Designing a minibinder against ribosomal protein bS6

A tyrosine on a loop is the landmark of this site on bS6, a protein of the bacterial small ribosomal subunit. The starting binder, a helical chain of 66 residues, gathers around that ring and extends across the neighbouring strands, where hydrophobic and charged side chains mingle. All structures and binding effects described here are computed, and none is measured at the bench.

Target sequence: MRRYETISIIHPGVGEDVLNSISQKTAEIIEKEAGTIITVDNWGLKKLAYPINKEQQGYYIYTEYAAVPSAVAEMERIFKIDDNVLKFMTIKLQEVYDPNKAVKSSLTARAHDDADEAESDEDE

Starting binder: QSPEEILLEFMRQMMGRKNYTLEQLEQKKEFVYEVFVGEAPEEDKKKMEEIIERFFKEKEKEVENQ

Predicted complex (target, then binder):
């Protein structure tokens, strides 16, 4: 299972319910194939430097997650057909990610040494 | 807030504190071009491109020096 991040720009005319529905659907797609959501960060309504599809603003949602590639493909397929999604991008962050052993989703830091006194299978 | 400031804020927020590979940086740069240059008036495109290239060159050097 791999770690990914996706940033999406959502139509400014949607309400909070639609934003939450998009995030919920994304989580369902990922979790259906044994993935997990690591972080959902709603950056809120932001001005765009230049309009996208004549919109001057957009909601930015950042999602970090673990998924199999087929779940990512399905999520992106749904984004492509969703008129409320102006733009999106997915980046693979990590080739091998074990959500059952992931106590740290960030890169290694010195604070990990203090937190890693518990028996972990991974050396971080 | 100027288009330049919006671009810089977005790129900084998009990068966060994560280290990215050169391939990942290239994908992020392509997205930034699509959102900020693709929709820009022709007279602004060169300036936006210069800001994007300078930002990503700096990030790429950080990766190469790791």
């Amino acid at each position: 299972m791999r770690r990914y991040e996706t940033i999406s720009i959502i139509h400014p005319g949607v309400g909070e319910d639609v934003l939450n529905s998009i995030s919920q659907k994304t989580a369902e797609i990922i979790e259906k194939e044994a993935g997990t959501i690591i972080t959902v960060d709603n950056w809120g309504l932001k001005k765009l430097a230049y309009p996208i599809n004549k919109e001057q603003q957009g909601y930015y949602i950042y999602t970090e997650y673990a998924a199999v590639p087929s779940a990512v493909a399905e999520m992106e397929r749904i984004f492509k057909i969703d008129d409320n999604v102006l733009k999106f991008m997915t980046i693979k962050l990590q080739e091998v990610y074990d959500p059952n052993k992931a106590v740290k989703s960030s890169l290694t830091a010195r604070a990990h040494d203090d937190a890693d006194e518990a028996e972990s299978d991974e050396d971080e | 807030q100027s288009p330049e400031e919006i671009l810089l804020e977005f790129m900084r927020q998009m990068m966060g504190r994560k280290n990215y590979t050169l391939e990942q940086l290239e994908q992020k740069k392509e997205f930034v071009y699509e959102v900020f240059v693709g929709e820009a008036p022709e007279e602004d495109k060169k300036k936006m491109e210069e800001i994007i290239e300078r930002f990503f060159k700096e990030k790429e050097k950080e990766v190469e020096n790791q």

Each design is compared with the reference, the best binder so far. Substitutions are always in the binder.

The first design changes Gln24 to Arg in helix 2, where the glutamine rests against target Ile91 and hydrogen-bonds to the backbone of target Lys92. The modelled interaction gets weaker. Arginine finds no lasting partner, which suggests that the shorter, neutral amide suits this stretch of backbone better.

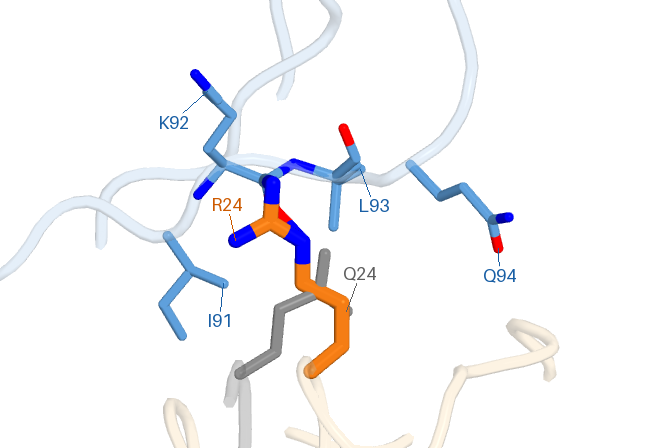
Gln24 to Arg near target Ile91, Lys92 and Leu93, with the old side chain gray, the new one orange and target residues blue. These views use one predicted model apiece and draw its polar contacts as dashes; the discussion ignores those that don't recur across predictions.

Further along helix 2, Glu39 to Tyr replaces a residue that touches target Ile52. By the model, this design is far more likely to bind, and it becomes the reference. Tyrosine keeps the Ile52 contact, lies against target Lys87 and hydrogen-bonds to it. The ring probably suits the hydrocarbon parts of both residues while offering a polar tip.

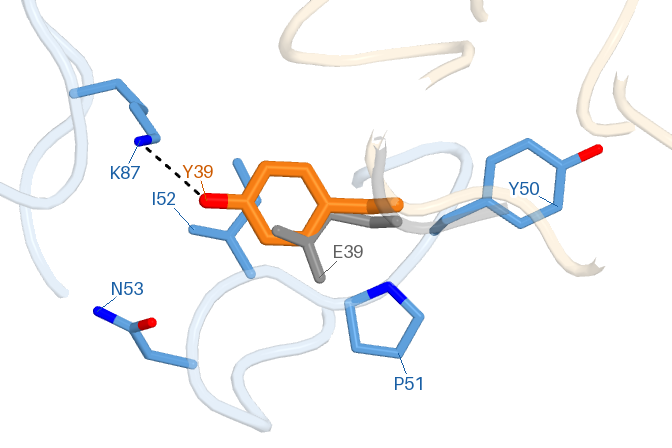
Glu39 to Tyr beside target Ile52 and Lys87.

Tyr39 to Phe removes the hydroxyl from the ring lying against target Ile52 and Lys87. The substitution is expected to hurt. Phenylalanine still touches both residues but cannot make the hydrogen bond, so that bond appears to contribute.

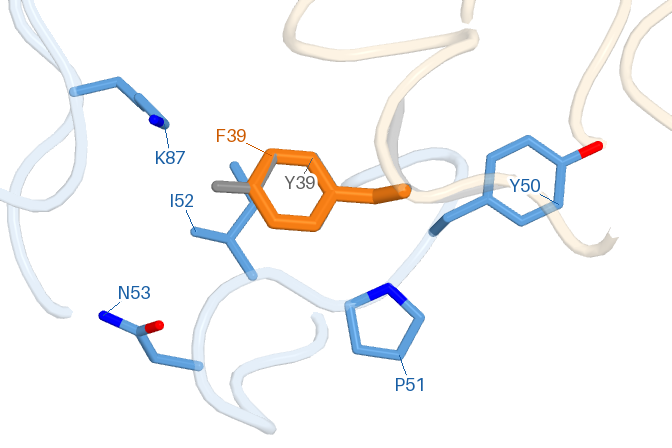
Tyr39 to Phe beside target Ile52 and Lys87.

Tyr39 to Met puts a flexible chain in place of the same hydrogen-bonded ring. This design underperforms badly in silico. Methionine only grazes target Tyr50, Pro51, Ile52 and Lys87, and binder Val35 loses target Ile9. Since phenylalanine costs less, the ring itself probably matters too.

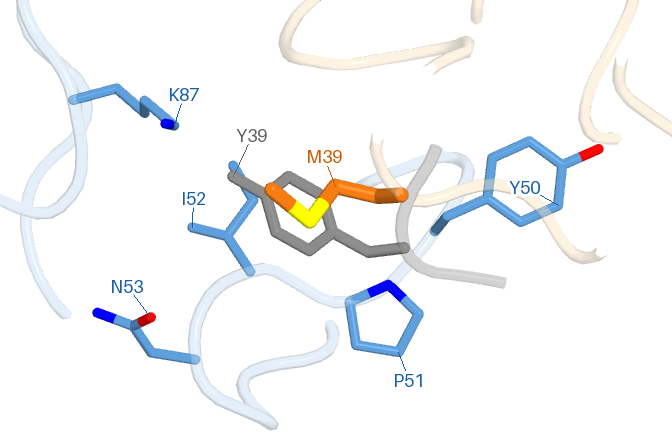
Tyr39 to Met near target Tyr50, Pro51, Ile52 and Lys87.

The next design pairs Arg17 to Lys, at a loop position with no stable target contact, with Gln24 to Arg. In this reference, Gln24 touches target Ile91 and Leu93 and bonds to the backbone of Lys92 and Leu93. The pair is expected to reduce affinity sharply. Lys17 stays unengaged, Arg24 retains only a nonpolar contact with Leu93, and binder Tyr20 loses target Glu5 and Leu93. Disruption around position 24 is a plausible cause, though this design does not separate the substitutions.

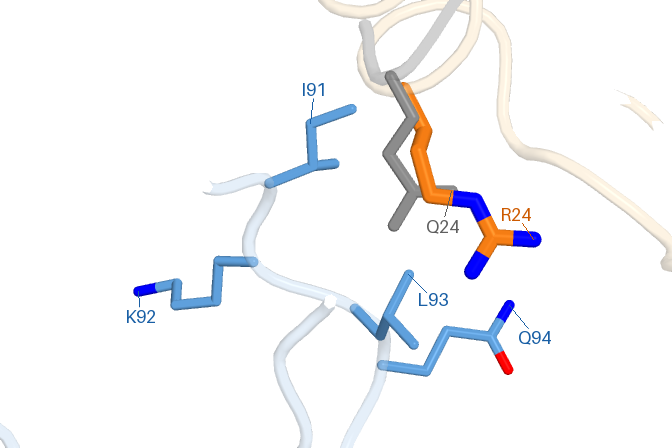
Gln24 to Arg alongside target Ile91, Lys92, Leu93 and Gln94.

Phe10 to Val and Pro41 to Thr come together. Phe10, in helix 1, meets target Trp43 and Tyr60, while the loop residue Pro41 leans on target Tyr50. The modelled interaction gets much weaker. Val10 reaches only Tyr60, Thr41 disengages, and binder Tyr39 loses its bond to target Lys87, although binder Met14 picks up Trp43. Poorer coverage of the target's aromatic rings at either position could be responsible.

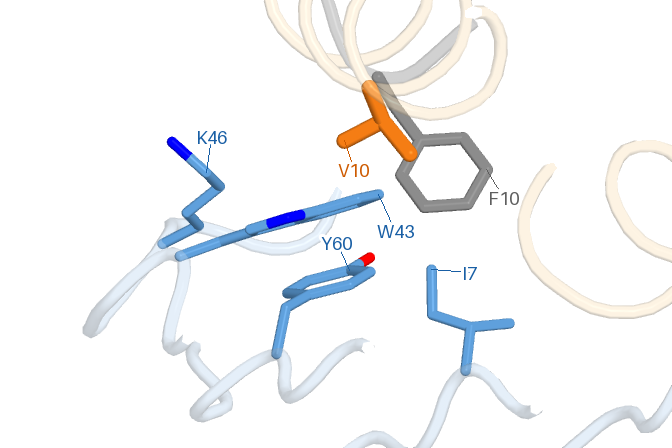
Phe10 to Val near target Ile7, Trp43 and Tyr60.

Gln13 to Val alters a helix 1 neighbour of target Trp43, and the accompanying Tyr20 to Met replaces a loop residue that hydrogen-bonds to target Glu5 and touches Leu93. The model rates this design far less likely to bind. Val13 still meets Trp43, whereas Met20 holds nothing steadily. That points toward the lost tyrosine without isolating it.

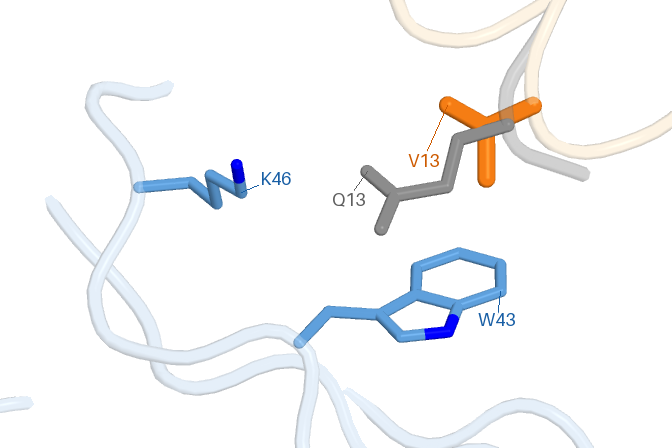
Gln13 to Val beside target Trp43 and Lys46.

Arg17 to Lys returns, now with Val35 to Leu. Arg17 has no regular partner, and Val35, in helix 2, touches target Ile9. The design outperforms the reference in silico and replaces it, so both substitutions carry forward with Tyr39. Leu35 reaches target Lys87 as well as Ile9, Lys17 remains free, and binder Pro3 and Ile6 lose target Ala49 and Leu48, respectively. The larger leucine may fill the interface better, but the gain belongs to the pair.

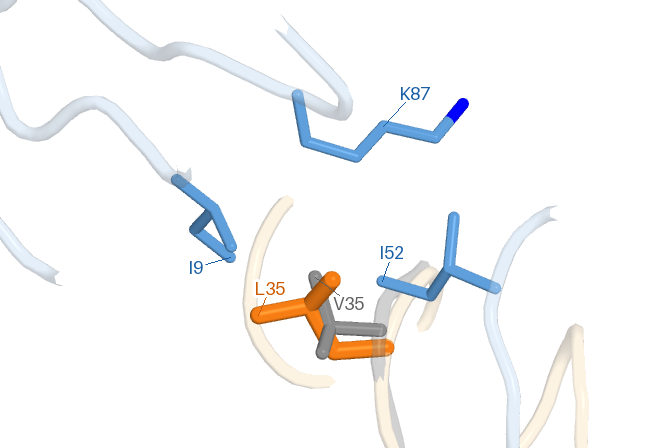
Val35 to Leu among target Ile9, Ile52 and Lys87.

On this background, Gln24 to Arg is tried alone, replacing the contact with target Ile91 and the backbone bonds to Lys92 and Leu93. It is expected to hurt considerably. Arg24 touches Leu93 and forms a salt bridge with target Glu5, while binder Tyr20 loses both of those partners. The new charge pair apparently cannot repay the lost hydrogen bonds.

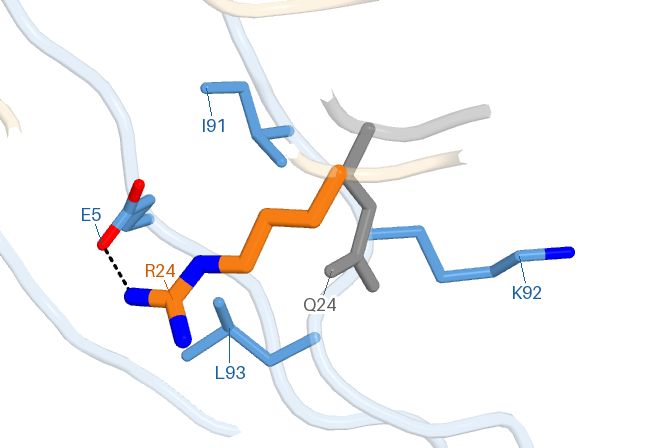
Gln24 to Arg with target Glu5, Ile91, Lys92 and Leu93.

Gln27 to Tyr and Lys28 to Ile change adjacent helix 2 residues that touch target Ile91, with Lys28 also salt-bridged to target Glu5. Predicted binding is about the same, and the reference stays. Tyr27 meets target Ala109 and Arg110, Ile28 keeps Ile91, and binder Lys18 takes up a bridge to Glu5. Gains and losses may simply cancel.

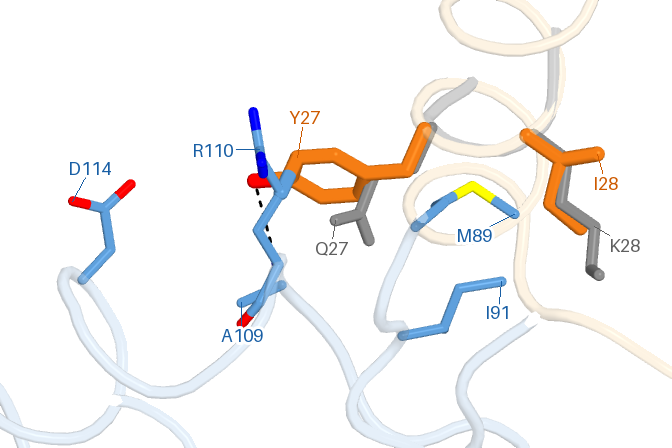
Gln27 to Tyr and Lys28 to Ile near target Ile91, Ala109 and Arg110, with the old binder overlaid on the new pose.

Tyr20 to Phe removes the hydroxyl bonded to target Glu5, while Glu34 to Asn removes a helix 2 charge paired with target Lys87. Together they are expected to reduce affinity greatly. Phe20 has no persistent contact, Asn34 only brushes Lys87, and binder Leu35 loses that lysine too. Either missing polar link could account for the drop.

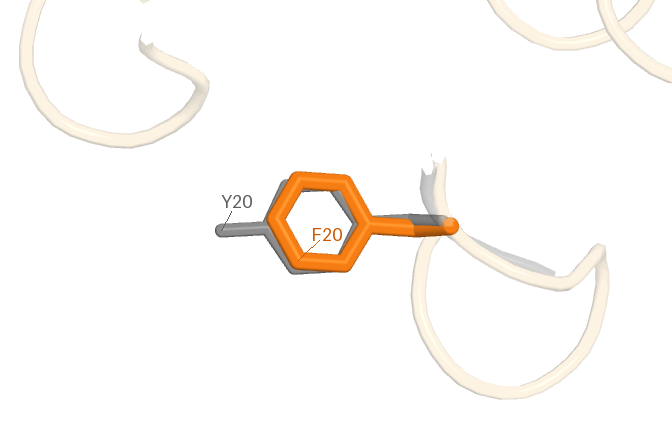
Tyr20 to Phe, with the old binder overlaid on the new pose and no target residue close enough to draw.

In helix 3, Asp44 to Thr changes a residue that both lies against target Tyr50 and hydrogen-bonds to it. The design underperforms in silico. Threonine keeps a hydrogen bond but loses the close fit, suggesting that shape also counts around this ring.

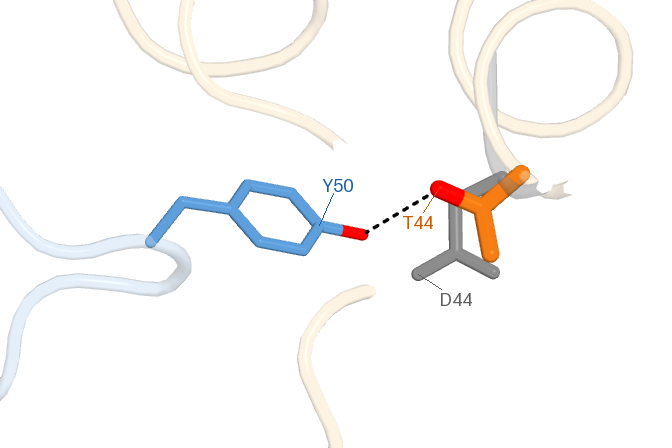
Asp44 to Thr beside target Tyr50, with the old binder overlaid on the new pose.

Phe31 to Leu replaces the helix 2 ring that spans target Ile7, Lys87, Phe88 and Met89. Binding becomes much less likely, by the model. Leucine keeps Ile7 and Met89 and adds target Ile91, but gives up Lys87 and Phe88, and binder Gln24 loses its bond to target Lys92. This patch seems to need a broad, flat side chain.

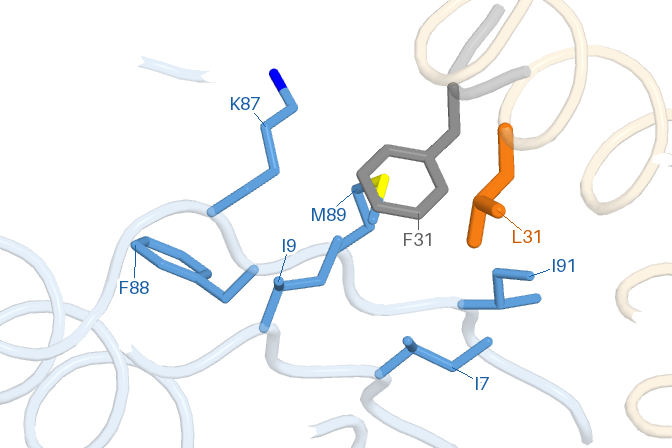
Phe31 to Leu over target Ile7, Lys87, Phe88, Met89 and Ile91.

Lys18 to Gly removes a loop side chain that forms a salt bridge with target Glu64 but also sits near the positive target Arg3. The modelled interaction is essentially unchanged, and the reference keeps its lysine. Glycine makes no stable contact, so attraction and repulsion may have roughly balanced.

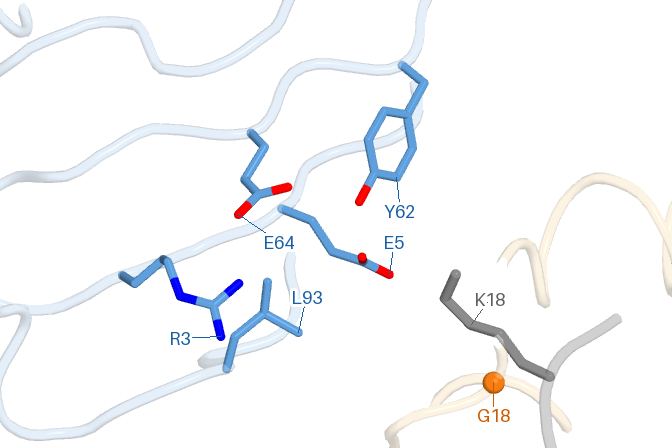
Lys18 to Gly near target Arg3, Glu5 and Glu64.

Phe31 to Asp puts a short, charged residue where the ring meets target Ile7 and Lys87 through Met89. The modelled interaction gets far weaker. Aspartate touches only Met89, and binder Tyr39 loses its bond to Lys87. A carboxylate probably covers too little of this largely nonpolar patch and is costly to bury.

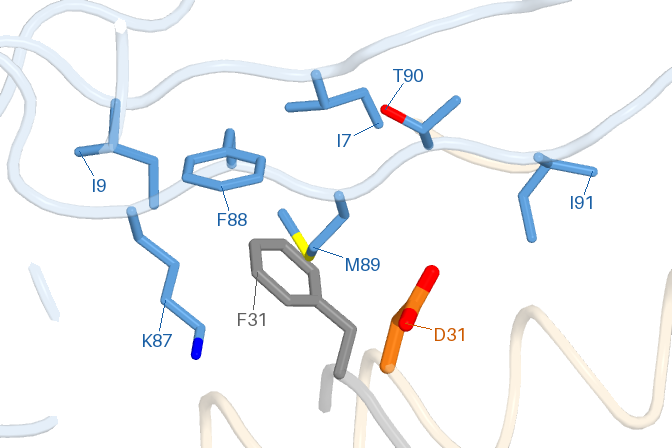
Phe31 to Asp over target Ile7, Lys87, Phe88 and Met89.

Gln13 to Arg and Tyr39 to Met alter the glutamine beside target Trp43 and the ring against target Ile52 and Lys87. The combination is expected to hurt. Arg13 keeps Trp43 but nears the like-charged target Lys46, and Met39 makes only glancing contacts. The penalty is smaller than for Met39 alone, perhaps because binder Lys18 gains target Glu5 and Tyr62, though the references also differ.

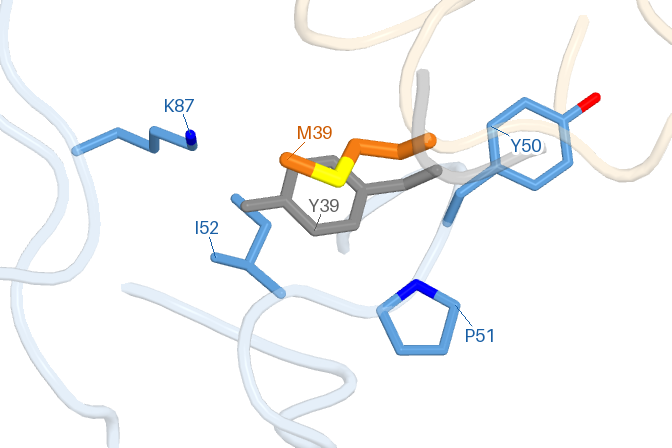
Tyr39 to Met near target Tyr50, Pro51, Ile52 and Lys87.

The best design overall carries Arg17 to Lys, Val35 to Leu and Glu39 to Tyr. By the model, it is far more likely to bind than the starting binder, and its interface is predicted with confidence.

Final binder: QSPEEILLEFMRQMMGKKNYTLEQLEQKKEFVYELFVGYAPEEDKKKMEEIIERFFKEKEKEVENQ

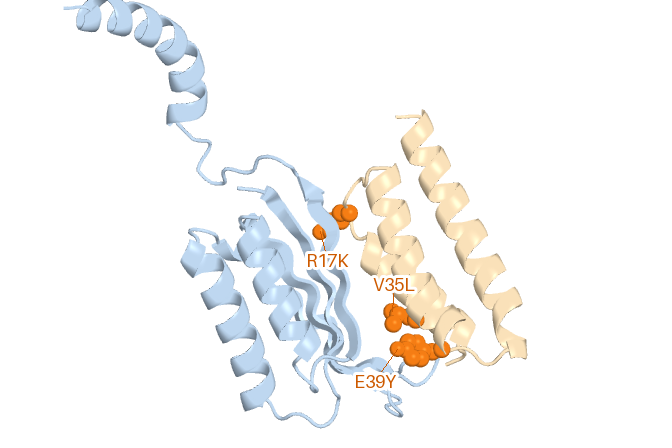
The final complex, with the target pale blue, the binder pale orange and the side chains that differ from the start as orange spheres.

The predictions favor a binder with aromatic anchors on helix 2: phenylalanine at position 31 over target Ile7, Phe88 and Met89, and tyrosine at 39, offering a ring to target Ile52 and a hydrogen bond to Lys87. They also favor glutamine at binder position 24 for the backbone of target Lys92 and Leu93, and aspartate at 44 against target Tyr50. Binder Phe10, Tyr20, Glu34, Leu35 and Pro41 look worth keeping, although they are changed only in pairs. Binder position 18 tolerates glycine, and 27 and 28 tolerate a joint change. The predictions argue against arginine at 24, leucine or aspartate at 31, threonine at 44, and losing either the hydroxyl or the ring at 39.